Client: The target is a DUF967 domain protein from Dikarya.

Target sequence: MALVPIRAPPTDLTGIAAEEARCTFSRFTADTAWRLGCMLRERLRKASTRPAVVNITLANSDQLLFHAATGPGTGPDNDQWVARKRRAVLRWGSSTWALHNKYKGDELAFAGKFQLGPRGGDYAIHGGGFPVRVKGVEGVVGVIVVSGLTMQEDHEVIVEVIEEYLQKVGSGEIQD

Starting binder: HLSPAQKRALRRRFVRTAVSMGHPEHAEEYLIRQAKQLGLDYDQLLREYERAAAAHDRRQRRRLQG

Structure prediction before any mutation:
Amino acid sequence: MALVPIRAPPTDLTGIAAEEARCTFSRFTADTAWRLGCMLRERLRKASTRPAVVNITLANSDQLLFHAATGPGTGPDNDQWVARKRRAVLRWGSSTWALHNKYKGDELAFAGKFQLGPRGGDYAIHGGGFPVRVKGVEGVVGVIVVSGLTMQEDHEVIVEVIEEYLQKVGSGEIQD
Amino acid sequence: HLSPAQKRALRRRFVRTAVSMGHPEHAEEYLIRQAKQLGLDYDQLLREYERAAAAHDRRQRRRLQG
Repeated sequence: MALVPIRAPPTDLTGIAAEEARCTFSRFTADTAWRLGCMLRERLRKASTRPAVVNITLANSDQLLFHAATGPGTGPDNDQWVARKRRAVLRWGSSTWALHNKYKGDELAFAGKFQLGPRGGDYAIHGGGFPVRVKGVEGVVGVIVVSGLTMQEDHEVIVEVIEEYLQKVGSGEIQD
Repeated sequence: HLSPAQKRALRRRFVRTAVSMGHPEHAEEYLIRQAKQLGLDYDQLLREYERAAAAHDRRQRRRLQG
């Protein structure tokens, strides 16, 4: 019954970049995405009574590897937020939390700098979009998105779960 | 040109509206836009929202349990 809060994320760009660097995978497959997706769903249910959506896709093919609601009460707006966060990760190669803090949430300044015009609404710089990177591979190989909590929670839950996953792979508790 | 008291009153009103939206990402987008339009402190507004949203969730959790 007691909720387990998601820790606060860093807000400085150096701290955020360090977080993303620590979340680098040795490999990333459909089995990886299944385990991460299930771990994310469980963690989110412990963190909040609010429902959320977890989405994991491959970067180059748009292949859907995982999509689930954490409970009843999500809707199509969550899917739109997933799409906007995913597009931002794919285009700029960093978490949407990194983009948020770089531009202090100013969507108009962000859109103006990159000359997005009427397509500014296609992206979001709210936390919860996260790039999957693999050692030795240049570029983003997948995208993990959480939508439904606050932007800080949507972001940091992904970091918490990736850190736990990588620790469990390193200890042999998870075979990946 | 807003006084400090006018800014406080606007922040309280916008935070109440944001909590009532029931969707944190929409609420945060709304608040960021209000801060930009009216020259309000973005970081302060979001911190106030986060506190109010957490308090709202605790009240809702008690209702569901009771």

Consultant: Every structure and outcome here reflects a computed view of the interface, not a laboratory measurement.

Client: Would swapping the starting binder for the Arg61→Lys variant improve our hit against the target?

Consultant: No, it is predicted to be a lateral change. Arg61, in the binder's third helix, hydrogen-bonds to the backbone of target Met1 and rests against target Thr49. Lysine keeps the positive charge and the hydrogen bond but loses the Thr49 contact, which seems to matter little. The starting binder remains the parent sequence.

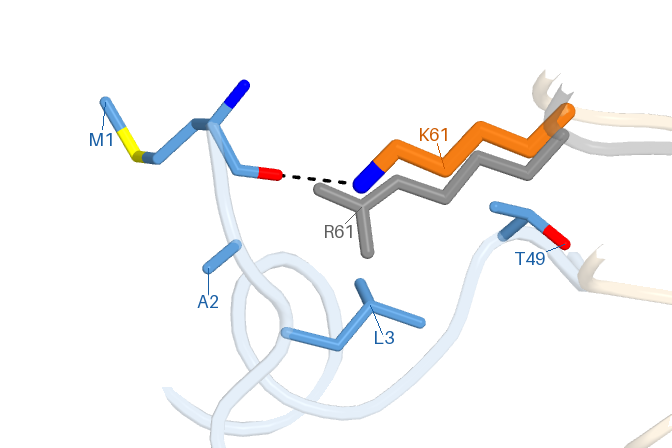
Arg61→Lys is shown with the old side chain in gray, the new one in orange, and target Met1, Ala2, Leu3 and Thr49 in blue. The close-ups each come from a single predicted structure, whose polar contacts are dashed; only those that persist from model to model count as bonds in the text.

Client: Is Glu25→Thr an upgrade?

Consultant: No, a large predicted downgrade. Glu25, in the binder's second helix, lies against target Trp81, forms a salt bridge with Lys85, and hydrogen-bonds to Ser147 and the Gly148 backbone. With threonine, the binder cannot be placed reliably. A short, neutral side chain probably cannot span that polar network.

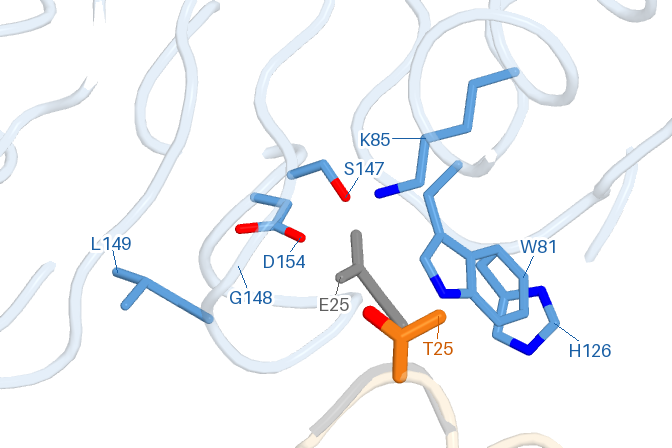
Glu25→Thr is shown among target Trp81, Lys85, Ser147, Gly148 and Asp154.

Client: What happens to binding if we go with Glu25→Thr/Tyr49→Gln?

Consultant: Predicted binding gets much weaker, and no dependable binding mode emerges. Binder Tyr49, in the third helix, only grazes target Thr150. Glu25→Thr is enough for such a drop alone, so all we learn about the glutamine is that it offers no rescue.

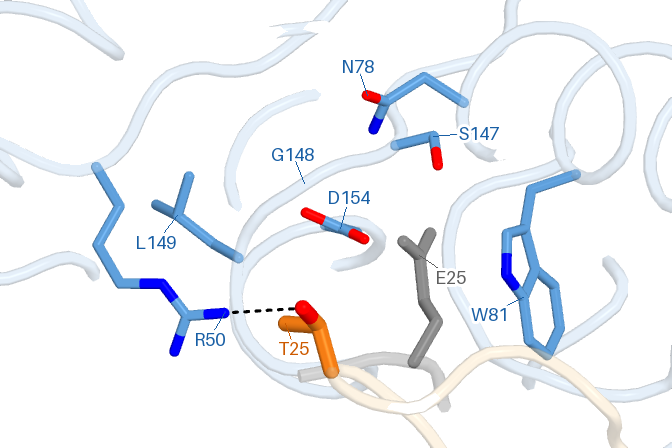
The Glu25→Thr substitution appears with target Trp81, Ser147, Gly148 and Leu149.

Client: Does Lys36→Tyr weaken or strengthen the binder's grip?

Consultant: It strengthens the modelled grip. Lys36, in the binder's second helix, forms a salt bridge with Asp106 in a target loop. Tyrosine gives up that pairing but still lies against Asp106 and adds a hydrogen bond to the backbone of target Lys104, while binder Tyr42 loses contact with target Gly105. A broad ring tipped with a hydroxyl may suit this loop better than a flexible charge. Tyr36 joins the parent sequence.

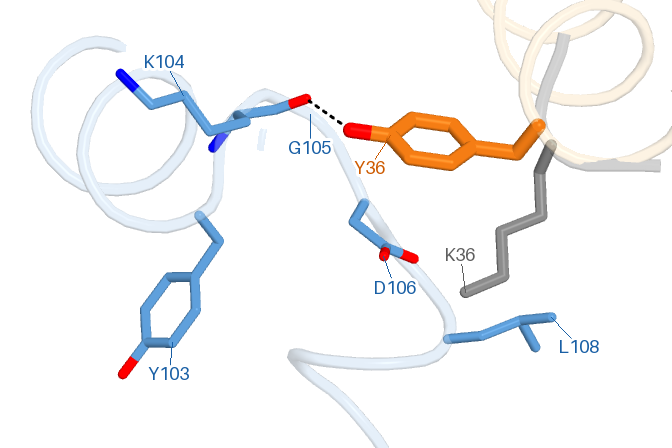
Lys36→Tyr is shown beside target Tyr103, Lys104, Gly105 and Asp106.

Client: Would replacing the parent sequence with the Glu25→Tyr variant improve our hit?

Consultant: No, the prediction is a major setback, with the binder's placement left uncertain. Tyrosine can hydrogen-bond, but it offers target Lys85 no negative charge, and its ring is probably too bulky for the space by target Ser147 and Gly148.

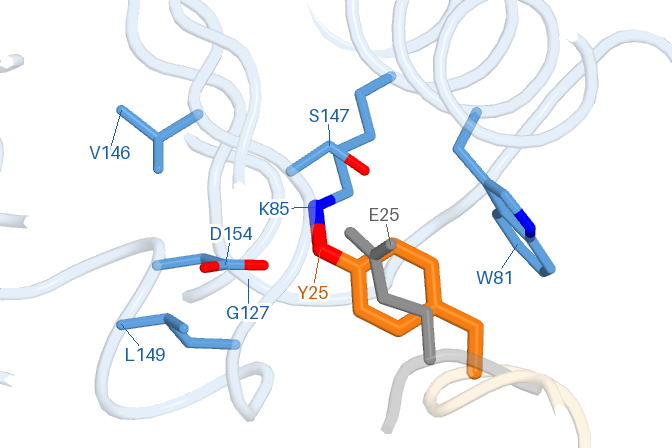
Glu25→Tyr is shown with target Trp81, Lys85, Ser147 and Asp154.

Client: Is Pro24→Leu/Glu25→Phe an upgrade?

Consultant: No, a steep computed downgrade, without a trustworthy bound arrangement. Pro24, in the binder's second helix, nestles against target Arg50, Gly148, Leu149 and Thr150. Leucine may disturb that fit, while phenylalanine cannot make the salt bridge or hydrogen bonds of binder Glu25. Losing the glutamate could explain everything, so the cost of the leucine is unknown.

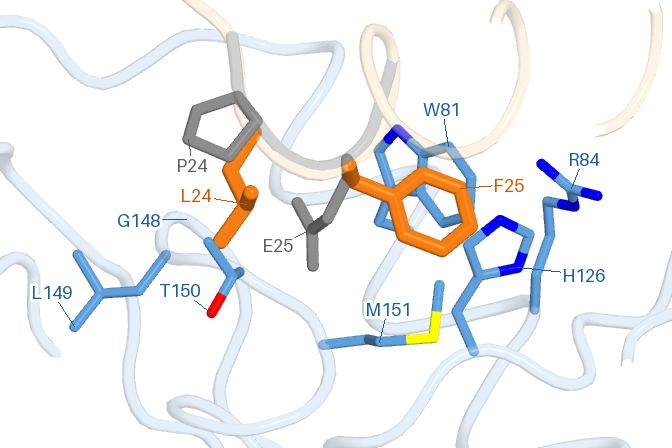
Pro24→Leu/Glu25→Phe is overlaid on the parent's pose, near target Trp81, Gly148, Leu149 and Thr150.

Client: What happens to binding with Glu29→Tyr?

Consultant: It is expected to get much weaker. Glu29, in the binder's second helix, sits against target Trp81 and His126 and forms a salt bridge with Arg84, though it also lies near the target's negatively charged Glu107. The tyrosine variant has no convincing docked position. The ring may be too large for this spot, but there are no reliable new contacts to confirm that.

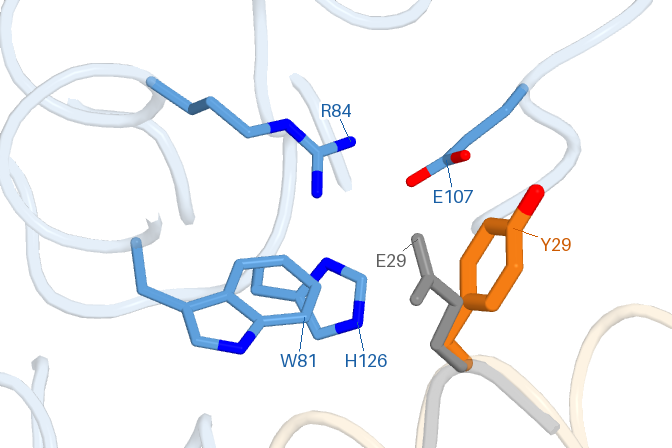
Glu29→Tyr is shown among target Trp81, Arg84, Glu107 and His126.

Client: Does Arg61→Val weaken or strengthen the grip?

Consultant: Neither, the predicted grip is essentially unchanged. In the current parent, binder Arg61 simply leans on target Thr49, and valine does the same. A long, positive side chain appears unnecessary here. The parent sequence keeps its arginine.

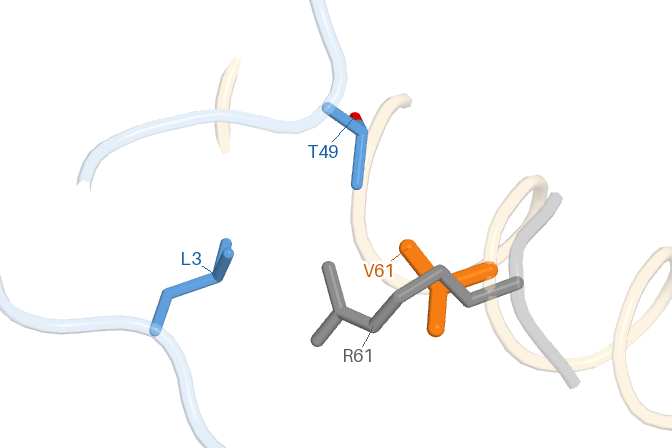
Arg61→Val is shown next to target Leu3 and Thr49.

Client: Would moving to the Ile32→Thr/Ala53→Ile variant improve our hit?

Consultant: Yes, a predicted improvement. In the binder's second helix, Ile32 brushes target His100, Gly105 and Met151, and threonine makes similarly faint contact with Gly105 and Glu107. In the third helix, Ala53 hardly reaches target Arg50, whereas isoleucine settles against it. Binder Glu50 also gains a hydrogen bond to target Gln152, while binder Tyr42 loses one to the backbone of target Lys104. Fuller packing on Arg50 or a more polar neighbor for Glu107 could help, but neither substitution is tested alone. Both enter the parent sequence.

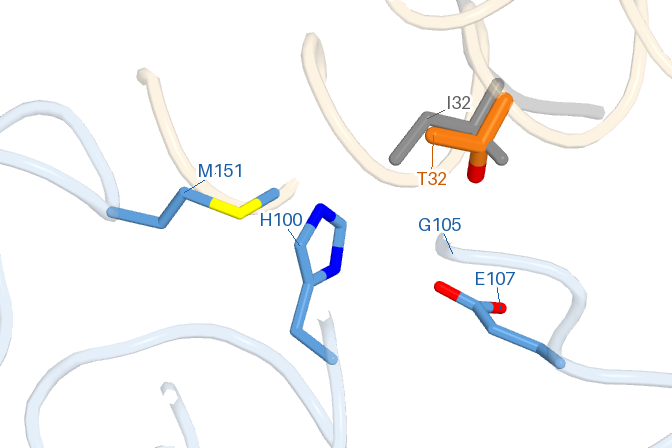
Ile32→Thr is shown with target His100, Gly105, Glu107 and Met151.

Client: Is Glu29→Gln an upgrade?

Consultant: Yes, a computed upgrade. Glutamine keeps the contacts with target Trp81 and His126 and hydrogen-bonds to target Glu107, where glutamate puts two negative charges close together. The salt bridge to target Arg84 goes, as does a hydrogen bond from binder His26 to target Asp77. The likely benefit is relief of repulsion without the bulk of tyrosine. Gln29 is carried forward.

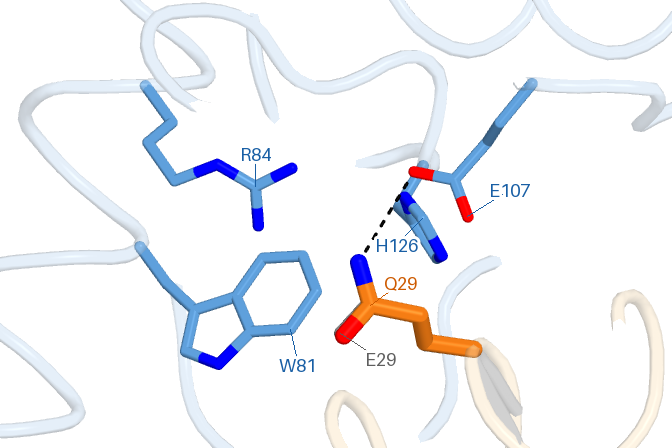
Glu29→Gln is shown among target Trp81, Arg84, Glu107 and His126.

Client: What happens to binding if we go with Tyr36→Glu/Asp57→Glu?

Consultant: Modelled binding gets far weaker. Binder Glu36 touches target Leu108, but loses tyrosine's hydrogen bond to the Lys104 backbone and brings a negative charge near Asp106. In the binder's third helix, Glu57 keeps aspartate's salt bridge to target Arg50 and adds contact with Leu3 and hydrogen bonds to Ser48 and Thr49. Elsewhere, binder Arg33 loses its salt bridge to target Glu107, and binder Gln29 and Ile53 come away from target His126 and Arg50, respectively. Repulsion at position 36 is a plausible cause, though the two effects cannot be separated.

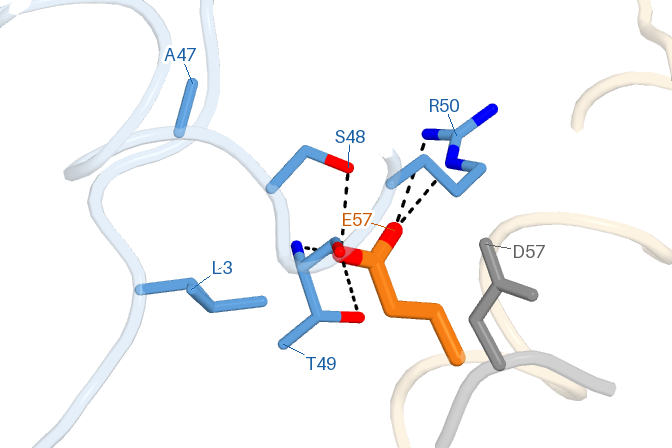
Asp57→Glu is shown beside target Leu3, Ser48, Thr49 and Arg50.

Client: Does Tyr42→Trp/Arg61→Lys loosen or tighten the grip?

Consultant: Neither, the computed grip is about the same. Tyr42, in the binder's third helix, rests on target Lys104, and the larger tryptophan also reaches His100. Binder Lys61 keeps arginine's contacts with target Met1 and Thr49 but loses Leu3. These seem to be minor exchanges, and the parent sequence stays as it is.

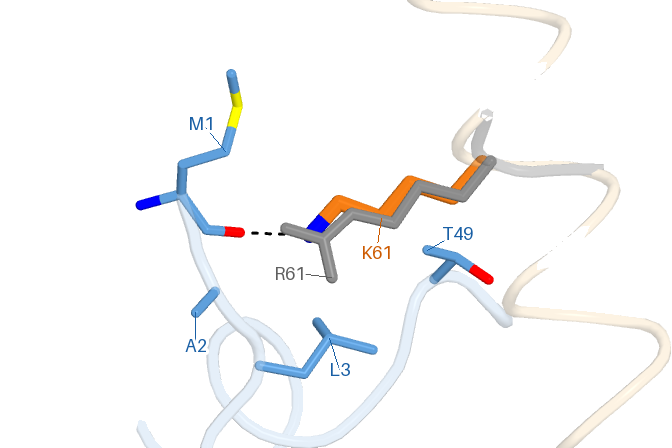
Arg61→Lys is shown with target Met1, Ala2, Leu3 and Thr49.

Client: Would swapping the parent sequence for the Glu25→Asp/Arg33→Met variant improve our hit?

Consultant: No, a severe setback is predicted, and the binder has no well-defined position on the target. Aspartate keeps the charge of binder Glu25 but is one carbon shorter, so it may not reach target Lys85, Ser147 and Gly148 together. Methionine, also in the second helix, cannot replace the salt bridge from binder Arg33 to target Glu107. Either loss could be responsible.

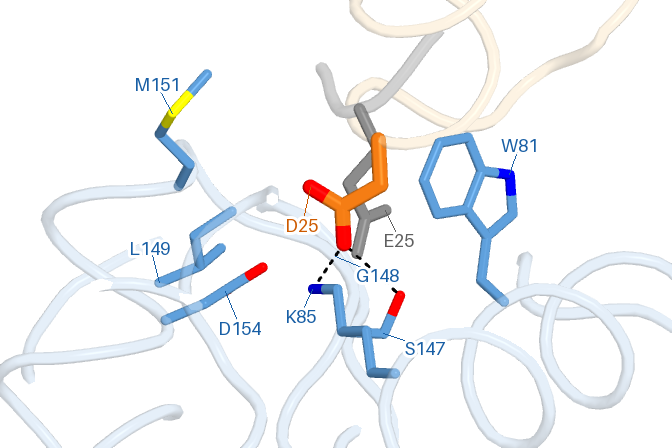
Glu25→Asp is shown among target Trp81, Lys85, Ser147, Gly148 and Asp154.

Client: Is Tyr36→Gly/Leu46→Ala an upgrade?

Consultant: No, a large downgrade in the prediction. Glycine removes the hold of binder Tyr36 on target Lys104 and Asp106. Leu46, in the binder's third helix, only skims target His100 and Met151, and alanine makes no lasting contact. Nearby, binder Gln29 switches its hydrogen bond from target Glu107 to Arg84. The missing ring probably matters, but glycine's low helix propensity or the lost leucine bulk could also unsettle the binder's fold.

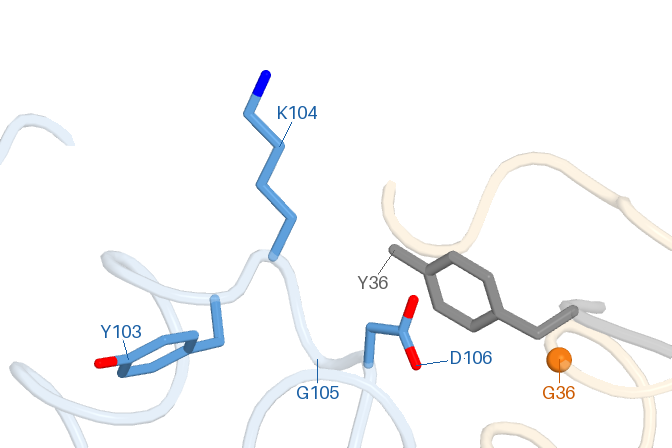
Tyr36→Gly is shown beside target Tyr103, Lys104, Gly105 and Asp106.

Client: What happens to binding with Glu28→Ile/Arg61→Val?

Consultant: It is predicted to weaken sharply. Glu28, in the binder's second helix, lies against target Thr150 and Met151 and hydrogen-bonds to the Met151 backbone. Isoleucine keeps that packing and adds target His126, but cannot make the bond. Binder Val61 loses target Met1 and Leu3 and scarcely meets Thr49. Since Arg61→Val alone is neutral in an earlier parent, suspicion falls mainly on position 28.

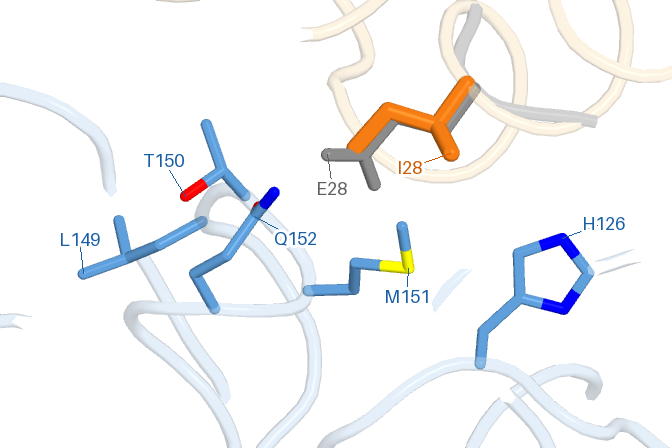
Glu28→Ile is shown with target His126, Thr150 and Met151.

Client: Does Glu25→Gln/Leu46→Val weaken or strengthen the grip?

Consultant: It greatly weakens the predicted grip. Binder Gln25 still meets target Trp81 and hydrogen-bonds to Lys85, Ser147, Asp154 and the backbones of Gly148 and Leu149, but the salt bridge is gone. Binder Val46 keeps a faint contact with target Met151 and loses the one with His100. The charge pairing with Lys85 may be worth more than extra hydrogen bonds, although valine, a poorer helix former than leucine, could share the blame.

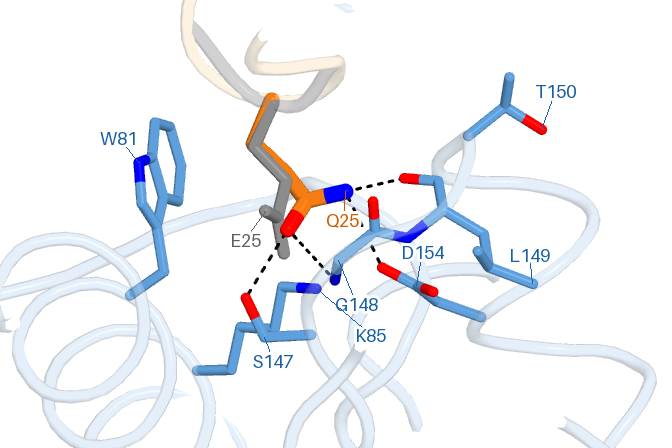
Glu25→Gln is shown among target Trp81, Lys85, Ser147, Gly148, Leu149 and Asp154.

Client: Which design comes out best overall?

Consultant: The one carrying Glu29→Gln/Ile32→Thr/Lys36→Tyr/Ala53→Ile. It is predicted to be far better than the starting binder, with a confidently modelled interface.

Final sequence: HLSPAQKRALRRRFVRTAVSMGHPEHAEQYLTRQAYQLGLDYDQLLREYERAIAAHDRRQRRRLQG

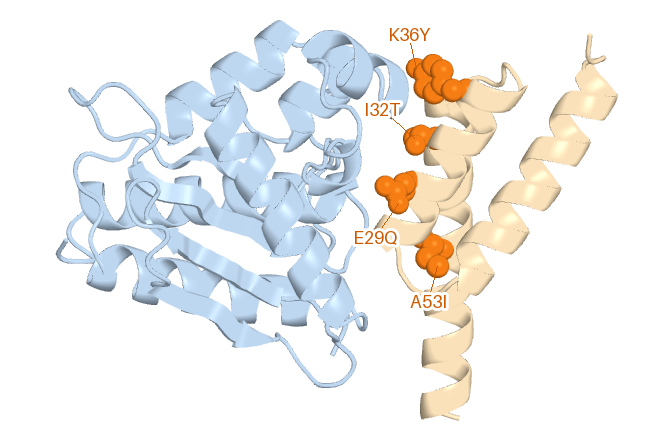
The whole final complex is shown with the target in pale blue, the binder in pale orange, and the side chains that differ from the start as orange spheres.

Client: What does this target want from a binder?

Consultant: The predictions favor an interface carried by the binder's second helix. Position 25 wants glutamate, apparently for both its reach and its charge toward target Lys85 and the Ser147 region. Every replacement fares much worse, though only threonine and tyrosine are tested alone. Around it, the favored design keeps Pro24 tucked against the target and Glu28 bonded to the backbone of target Met151. Binder position 29 prefers a neutral amide beside target Glu107, and position 36 a tyrosine along target Lys104 to Asp106.

Binder Thr32 and Ile53 are favored as a pair, with the isoleucine against target Arg50, while binder positions 42 and 61 tolerate the substitutions tried. The predictions argue against aromatic rings at 25 or 29 and a short, neutral residue at 25. Less certainly, because the evidence comes from paired substitutions, they also discourage aspartate or glutamine at 25, isoleucine at 28, and glutamate or glycine at 36.